# Reshaping a nanobody against a Burkholderia antirestriction protein

The surface this nanobody covers is mostly helical, with loops at its edges, and mixes exposed aromatic rings with acidic and amide side chains. It belongs to an antirestriction protein from Burkholderia, and the sequence used may represent just one domain.

Target sequence: MIAANSAEQRDINARLVGTAQRSRFLVDLFGTRLSIAGEARVFGCARRLSTDYTGGYWNFYRLPNGSGYLAPEVPPASGKFDVCIAANSYEGSVSADAFGIIVTSYVLNGLVFDLAQRRLDCDVLADKYHALVNYAKQHDERIEILRAID

Starting nanobody: QVQLQESGGGLVQAGGSLRLSCAASGRTSLIFLMGWFRQAPGKEREFVAAIKWDSGRTYDADSVKGRFAISRDNAKNTVYLQMNSLKPEDTAVYYCAARAGLFGYSTAERYNYWGQGTQVTVSS

This is the structural model for those sequences.
């Protein structure tokens, strides 16, 4: 597979998940037992990180490295989400795509922490988190994304 | 799971230096944050210093700022606490801790994995 690709930048691009594959995507990202809870945490986290978030449809994206993320389909009227994170004093404005990466990263990390506290296996979720962050390091908005999740 | 083993504790005279080490083993990909806490007899466990595993960003308690420095060697899965200008009030059992989450660096209850502790005694 890797040898068949002609351009590395195209190999790292996110791919939109079709409607029929959304449930499978959530299972692949969060695992069978946490797929419903993981999705719900994404919406809750979005509400906490930005007052601009008022609901709406979310696109799901697969990454070639095996991770993925969810992102709002439609940005706010201003075109960007204002993000405020008290824990690390981050304030910034990001696209819907970057906002989704930030939110998904926090949810994955929170699930890893919760499972670790319960002494349950969290390795797959930790791998998903690290792969998403590796993708984010090459994103156009990498500086804002990495500051938000630092 | 993650296992943590401290070393480098001991007896040192006031003004002296000591370097603590904490080696992590097991599922080290679960380590997002590592830190040091200390506990003197009759007192609650106190935050000393922490370091983010991926960025290397560090945090120090005010009581040790400028005297203690936390660092990491990711290749060895090891964290160090360099302690300089030691004072008798630094006497405590020092605990290494690791957290499977990004935030909560100063709150002991937010750390998932702990070492057994190493005694540091600073004589006057």
């Amino acid at each position: 597979m890797i040898a068949a690709n002609s351009a590395e930048q195209r190999d790292i691009n996110a791919r939109l998940v079709g409607t029929a594959q959304r449930s499978r995507f959530l299972v692949d990202l969060f695992g069978t037992r946490l797929s419903i809870a993981g999705e719900a945490r994404v919406f809750g986290c979005a509400r906490r990180l930005s007052t601009d978030y008022t609901g709406g449809y979310w696109n799901f994206y697969r990454l070639p490295n095996g991770s993925g993320y969810l992102a709002p389909e439609v940005p706010p009227a201003s075109g960007k989400f204002d993000v405020c994170i008290a824990a690390n004093s981050y304030e910034g404005s990001v696209s819907a795509d970057a906002f989704g990466i930030i939110v998904t990263s926090y949810v994955l990390n929170g699930l890893v922490f919760d499972l670790a506290q319960r002494r349950l296996d969290c390795d797959v979720l930790a791998d998903k988190y690290h792969a998403l962050v590796n993708y984010a390091k090459q994103h156009d908005e990498r500086i804002e994304i990495l500051r938000a999740i630092d | 799971q993650v296992q943590l083993q401290e070393s480098g504790g001991g007896l040192v005279q006031a003004g002296g230096s000591l370097r603590l080490s904490c080696a992590a083993s097991g599922r080290t990909s679960l380590i997002f944050l590592m830190g040091w806490f200390r506990q003197a007899p009759g007192k609650e466990r106190e935050f000393v210093a922490a370091i983010k595993w991926d960025s290397g960003r560090t945090y120090d308690a005010d009581s040790v700022k400028g005297r203690f420095a936390i660092s990491r060697d990711n290749a060895k899965n090891t964290v160090y606490l360099q302690m300089n200008s030691l004072k008798p009030e630094d006497t405590a059992v020092y605990y290494c801790a690791a957290r499977a989450g990004l935030f909560g660096y100063s709150t002991a209850e937010r750390y998932n994995y702990w070492g057994q502790g190493t005694q540091v005694t600073v004589s006057s």

Residues are numbered sequentially along each chain, without an antibody numbering scheme. All structures and binding effects here are computed, and only experiments could confirm them. The starting design is the first lead, and each variant is built from and compared with the current lead.

## R27Q

R27Q, in CDR1, is predicted to improve binding. The binder's Arg27 rests against the target's Asp123 and forms a salt bridge with it, whereas glutamine offers a neutral hydrogen bond. Elsewhere, the backbone of binder Ala100 gains a hydrogen bond to target Asn109. Asp123 appears not to need a positive partner, though the contacts do not settle why glutamine does better. This variant becomes the current lead.

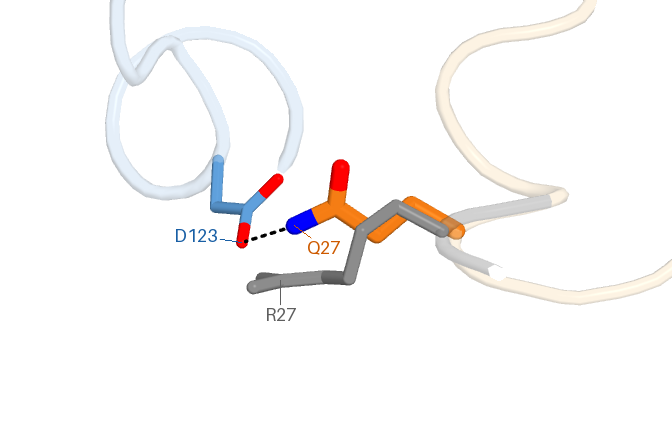
R27Q beside target Asp123, with the old side chain in gray, the new one in orange and target residues in blue. In every panel, a dashed line is a polar contact in that particular model; a bond that most other predictions lack is treated as absent in the text.

## S55T and R57N

Together, S55T and R57N in CDR2 are expected to hurt binding badly. Binder Ser55 hydrogen-bonds to the target's Asp150, but the branched threonine only grazes it, along with Lys137 and Leu146. Asn57 gains a hydrogen bond to Asp150, which Arg57 hardly reaches, and binder Lys52 gains a salt bridge there. Meanwhile, CDR3 loses contacts with target Asn109 and Phe113. The rearrangement may cost more than the new bonds return, and the pair is dropped.

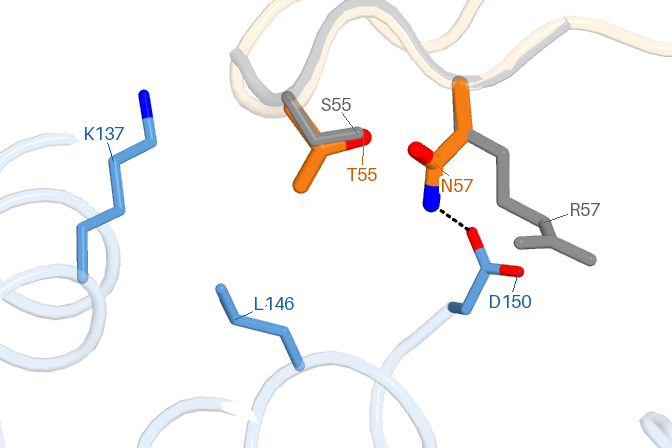
S55T and R57N near target Lys137, Leu146 and Asp150, with the old binder overlaid on the new pose.

## F103S and Y113M

Combining F103S and Y113M in CDR3 gives a much poorer predicted binder, with no reliable docked structure. In the current lead, Phe103 nestles among the target's Ala87, Asn88, Tyr106 and Asp150, while binder Tyr113 only brushes target Ala116. Serine cannot fill a ring's space, making it the likelier culprit, although neither replacement is tested alone.

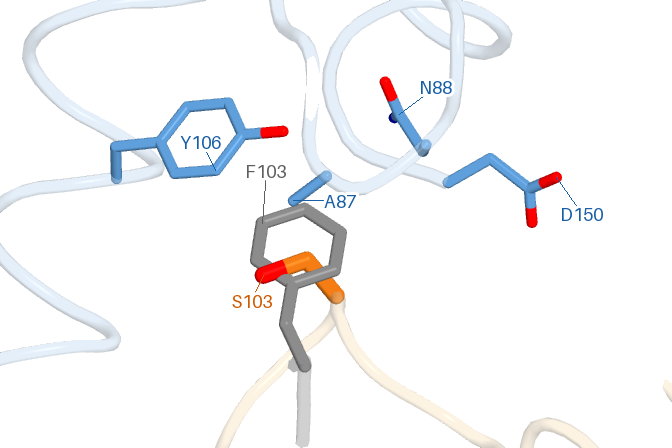
F103S with target Ala87, Asn88, Tyr106 and Asp150.

## F32Y and R57T

F32Y in CDR1, paired with R57T in CDR2, is predicted to weaken binding sharply. Binder Phe32 lies against target Asn109, Tyr129 and His130, whereas Arg57 is peripheral. Tyrosine adds a hydroxyl that may find neither room nor a partner, but the variant cannot be placed with confidence, and the threonine could share the blame.

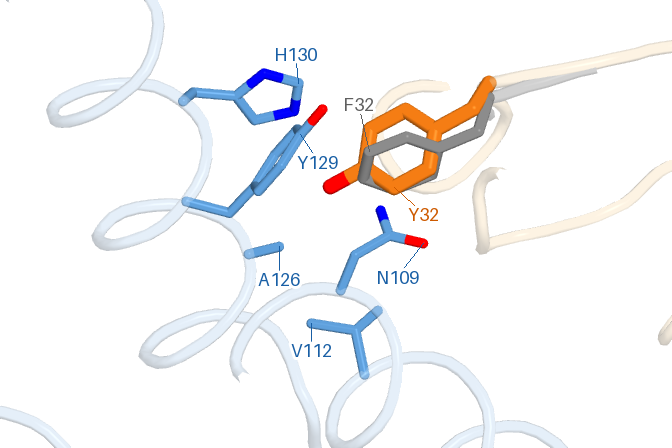
F32Y among target Asn109, Val112, Ala126, Tyr129 and His130.

## S29D

On its own, S29D in CDR1 is expected to hurt a great deal. Binder Ser29 makes a backbone hydrogen bond to target His130; with aspartate, no dependable binding mode emerges. Aspartate has the same backbone atoms, so its extra bulk or its charge is the probable trouble, on a face that already carries Asp123 and Asp127.

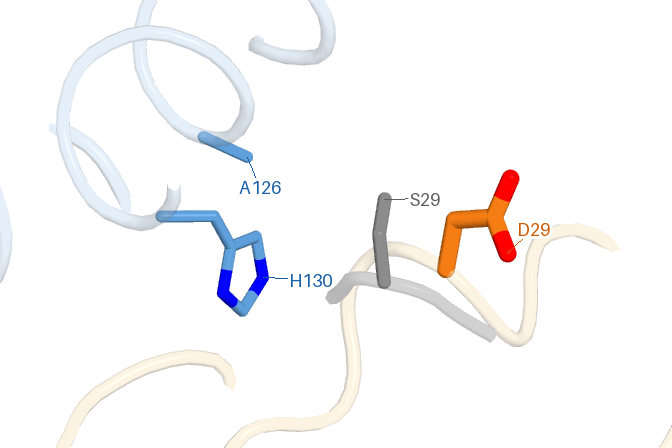
S29D next to target Ala126 and His130.

## S55N

The CDR2 replacement S55N is far inferior by the score. Asparagine keeps serine's hydrogen bond to target Asp150. The binder's Gln1 gains contact with target Arg119, and its Ala100 loses the backbone bond to Asn109. These shifts hardly account for so large a drop, but with the threonine result they suggest that position 55 suits a very small side chain.

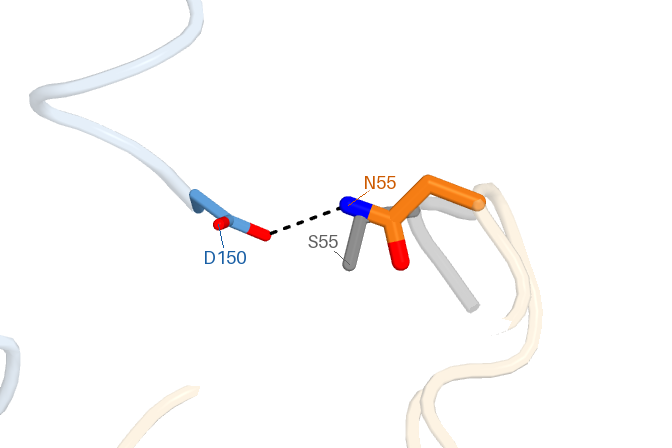
S55N beside target Asp150.

## L102N and N112Q

Two CDR3 replacements, L102N and N112Q, are predicted to strengthen binding greatly. Binder Leu102 leans on target Tyr106 and Asn109. Asparagine gives up that packing, keeps the backbone bond to Asn109 and adds a hydrogen bond to Tyr129. At binder position 112, glutamine preserves the hydrogen bond to target Gln117, trades contact with Phe113 for Ala116, and adds a backbone bond to Arg119.

Binder Phe32 and Ala100 also settle against target Val112, although Ala100 loses its bond to Asn109 and Phe103 eases off Asn88. The amides plausibly suit these partly polar surroundings, but their contributions cannot be separated. Both enter the current lead.

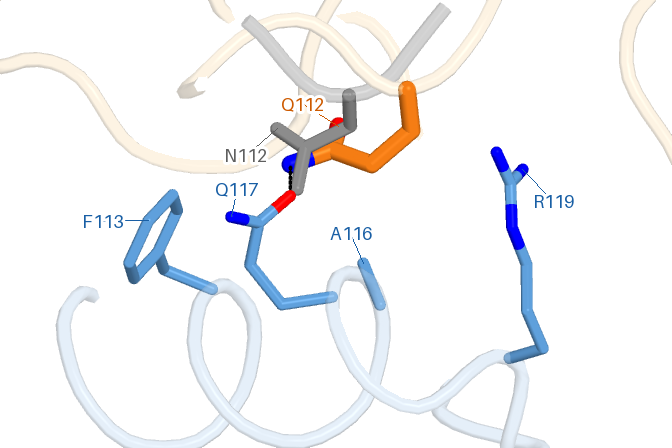
N112Q with target Phe113, Ala116, Gln117 and Arg119.

## F32N

F32N in CDR1 makes a far poorer predicted binder. The current lead's Phe32 touches target Asn109, Val112, Tyr129 and His130, and with asparagine the complex has no trustworthy arrangement. A small polar amide probably cannot cover this patch as a broad nonpolar ring does.

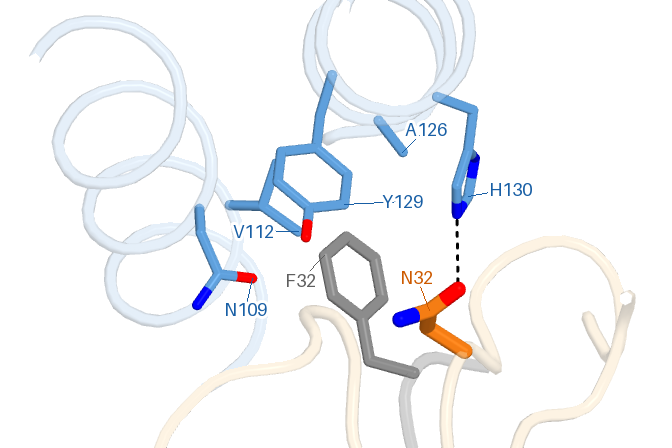
F32N among target Asn109, Val112, Ala126, Tyr129 and His130.

## Q27R and D54G

Q27R in CDR1 and D54G in CDR2 leave predicted binding essentially unchanged. Arginine restores the salt bridge to target Asp123, while glycine loses the faint contacts of binder Asp54 with target Tyr129, His130 and Val133. The effects could be small or could cancel. The current lead keeps Gln27 and Asp54.

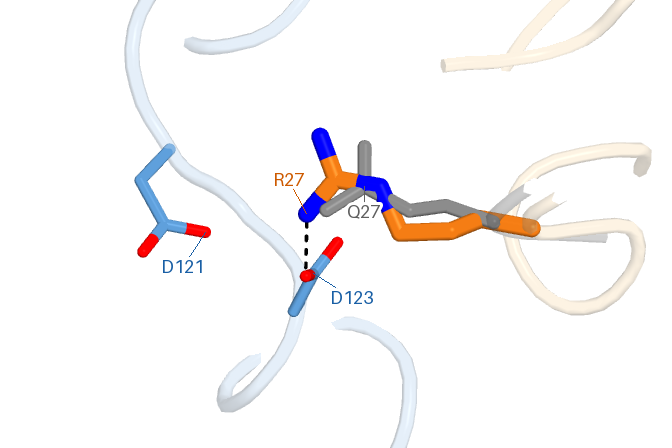
Q27R near target Asp121 and Asp123.

## F32H

Binding is predicted to be severely impaired by F32H. Histidine keeps a flat ring at this CDR1 position, yet the contacts with target Asn109, Val112, Tyr129 and His130 give way to an uncertain docking. Being aromatic seems insufficient here, perhaps because this ring is smaller and more polar.

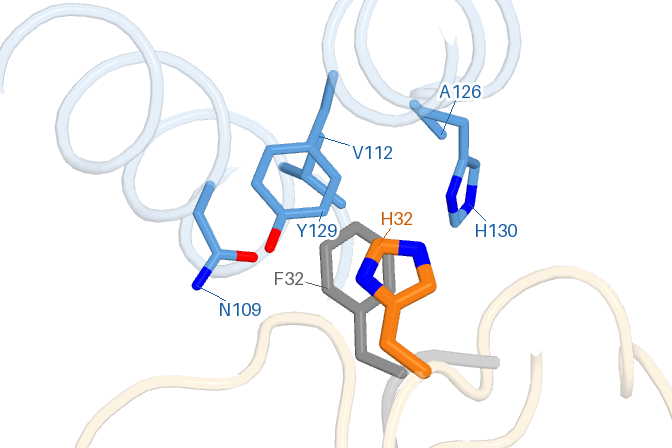
F32H among target Asn109, Val112, Ala126, Tyr129 and His130.

## D54I and R99N

D54I in CDR2 and R99N in CDR3 are together expected to help. Ile54, like the aspartate before it, only skims target Tyr129 and His130, and Asn99 retains just a trace of Arg99's contact with target Phe113. Elsewhere, binder Ala100 regains its backbone bond to Asn109, Asn102 bonds to the backbone of Ile149, and Phe103 returns to Asn88. Binder Phe32 loses contact with Asn109 and Val112, and Ala100 also leaves Val112.

The benefit may be indirect, with CDR3 seating differently once two charges are gone, and it cannot be assigned to either replacement. Both are carried forward.

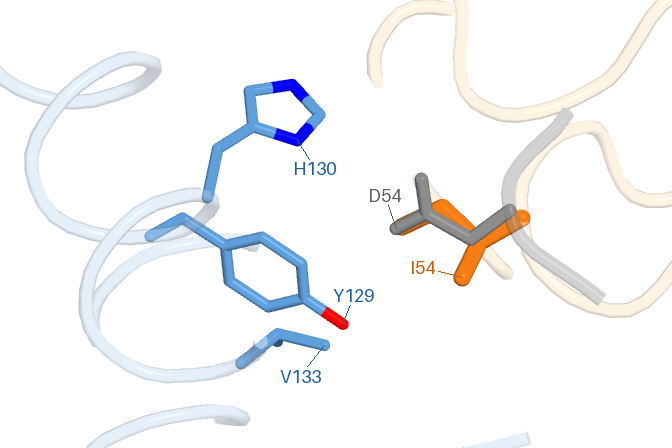
D54I near target Tyr129, His130 and Val133.

## F32Y and E109G

With F32Y in CDR1 and E109G in CDR3, predicted binding weakens drastically and no convincing complex forms. In the current lead, Phe32 sits against target Tyr129 and His130, and Glu109 makes a backbone hydrogen bond to target Gln117. Glycine might loosen that loop, while tyrosine again adds a hydroxyl. Both tyrosine variants fare badly, but each carries a second replacement.

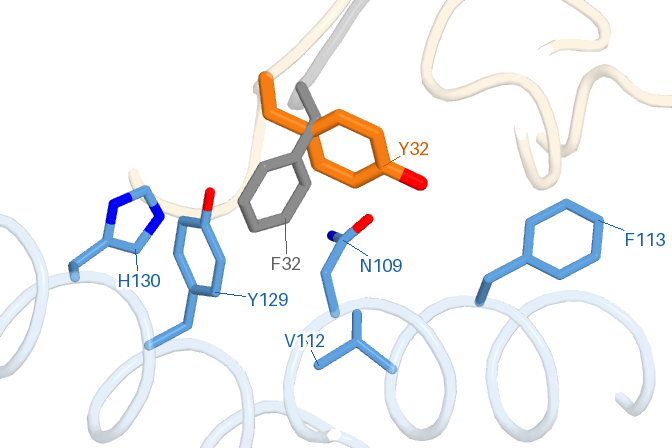
F32Y with target Asn109, Val112, Phe113, Tyr129 and His130, the variant overlaid on the earlier design's pose.

## S29D and I54G

S29D in CDR1 with I54G in CDR2 is far inferior by the score, and its placement is unreliable. The current lead bonds to target His130 through the backbone of Ser29, while Ile54 makes only glancing contact with Tyr129 and His130. Since S29D is damaging alone in an earlier lead, it is the stronger suspect.

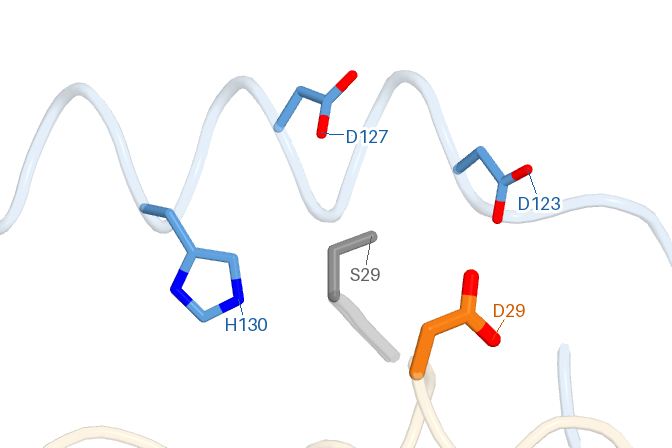
S29D near target Asp123, Asp127 and His130.

## G101L and F103E

The CDR3 pair G101L and F103E is predicted to impair binding heavily. Leu101 presses against target Phe113, which glycine scarcely reaches. Glu103, however, abandons the ring's contacts with Asn88, Tyr106 and Asp150 and merely brushes Ala87. Binder Ile54 gains contact with Tyr129, but Glu109, Arg110 and Gln112 lose contacts along the target's Phe113 to Gln117 stretch. A carboxylate near Asp150 may be repelled, and leucine may also displace the loop.

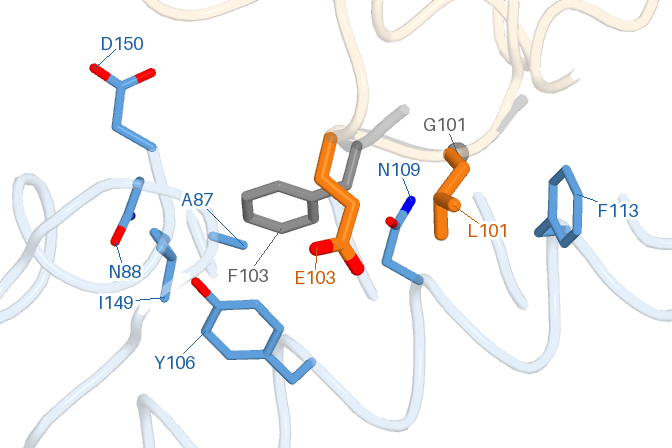
F103E and G101L with target Ala87, Asn88, Tyr106, Asn109, Phe113, Ile149 and Asp150.

## K52A and Y113N

K52A in CDR2 and Y113N in CDR3 produce a much poorer predicted binder, whose position on the target is unresolved. Binder Lys52 lies along target Asp150 and hydrogen-bonds to its backbone, which alanine's side chain cannot do. Binder Tyr113 hardly meets target Ala116, but it might support CDR3, so either replacement could matter.

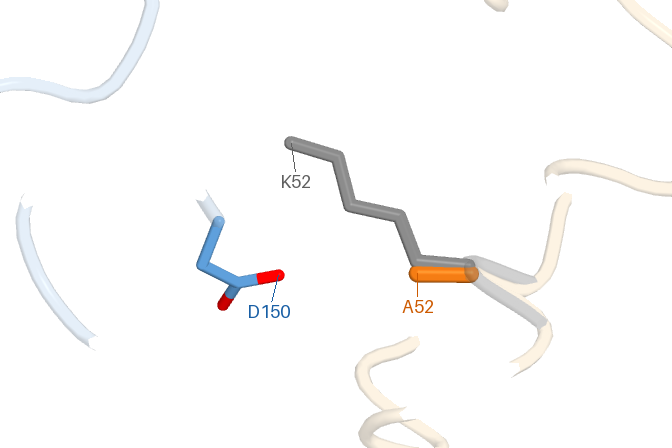
K52A beside target Asp150, with the variant overlaid on the earlier design's pose.

## The resulting nanobody

The best design overall carries R27Q, D54I, R99N, L102N and N112Q. It is a far better predicted binder than the start, with a confidently modelled interface.

Final sequence: QVQLQESGGGLVQAGGSLRLSCAASGQTSLIFLMGWFRQAPGKEREFVAAIKWISGRTYDADSVKGRFAISRDNAKNTVYLQMNSLKPEDTAVYYCAANAGNFGYSTAERYQYWGQGTQVTVSS

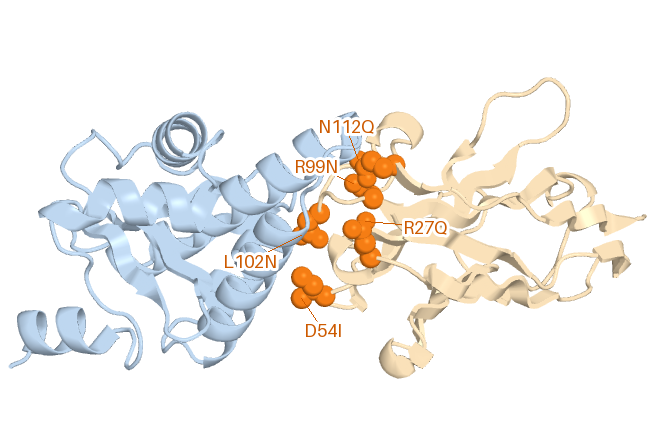
The final complex, with the target in pale blue, the binder in pale orange and the side chains that differ from the start as orange spheres.

## What this target wants

The predictions favor two phenylalanines on the binder: Phe32 against target Tyr129 and His130, and Phe103 among Ala87, Asn88, Tyr106 and Asp150. The evidence is firmest at position 32, where single replacements isolate the effect.

Around these rings, they favor small serines at binder positions 29 and 55, bonding to target His130 and Asp150 respectively. The best design also keeps Lys52 on Asp150 and Leu30 against Cys122. Neutral amides do well: Gln27 at target Asp123, and, as a pair, Asn102 at Asn109 and Ile149 with Gln112 at Phe113, Ala116 and Gln117. Binder Ala100 and Glu109 add backbone bonds, and Arg110 covers target Phe113. Uncharged residues at 54 and 99 are favored together, despite little direct contact.

The predictions argue against more polar substitutes for either phenylalanine, aspartate at 29 and larger side chains at 55, and they give no reason to assume that an added salt bridge will help.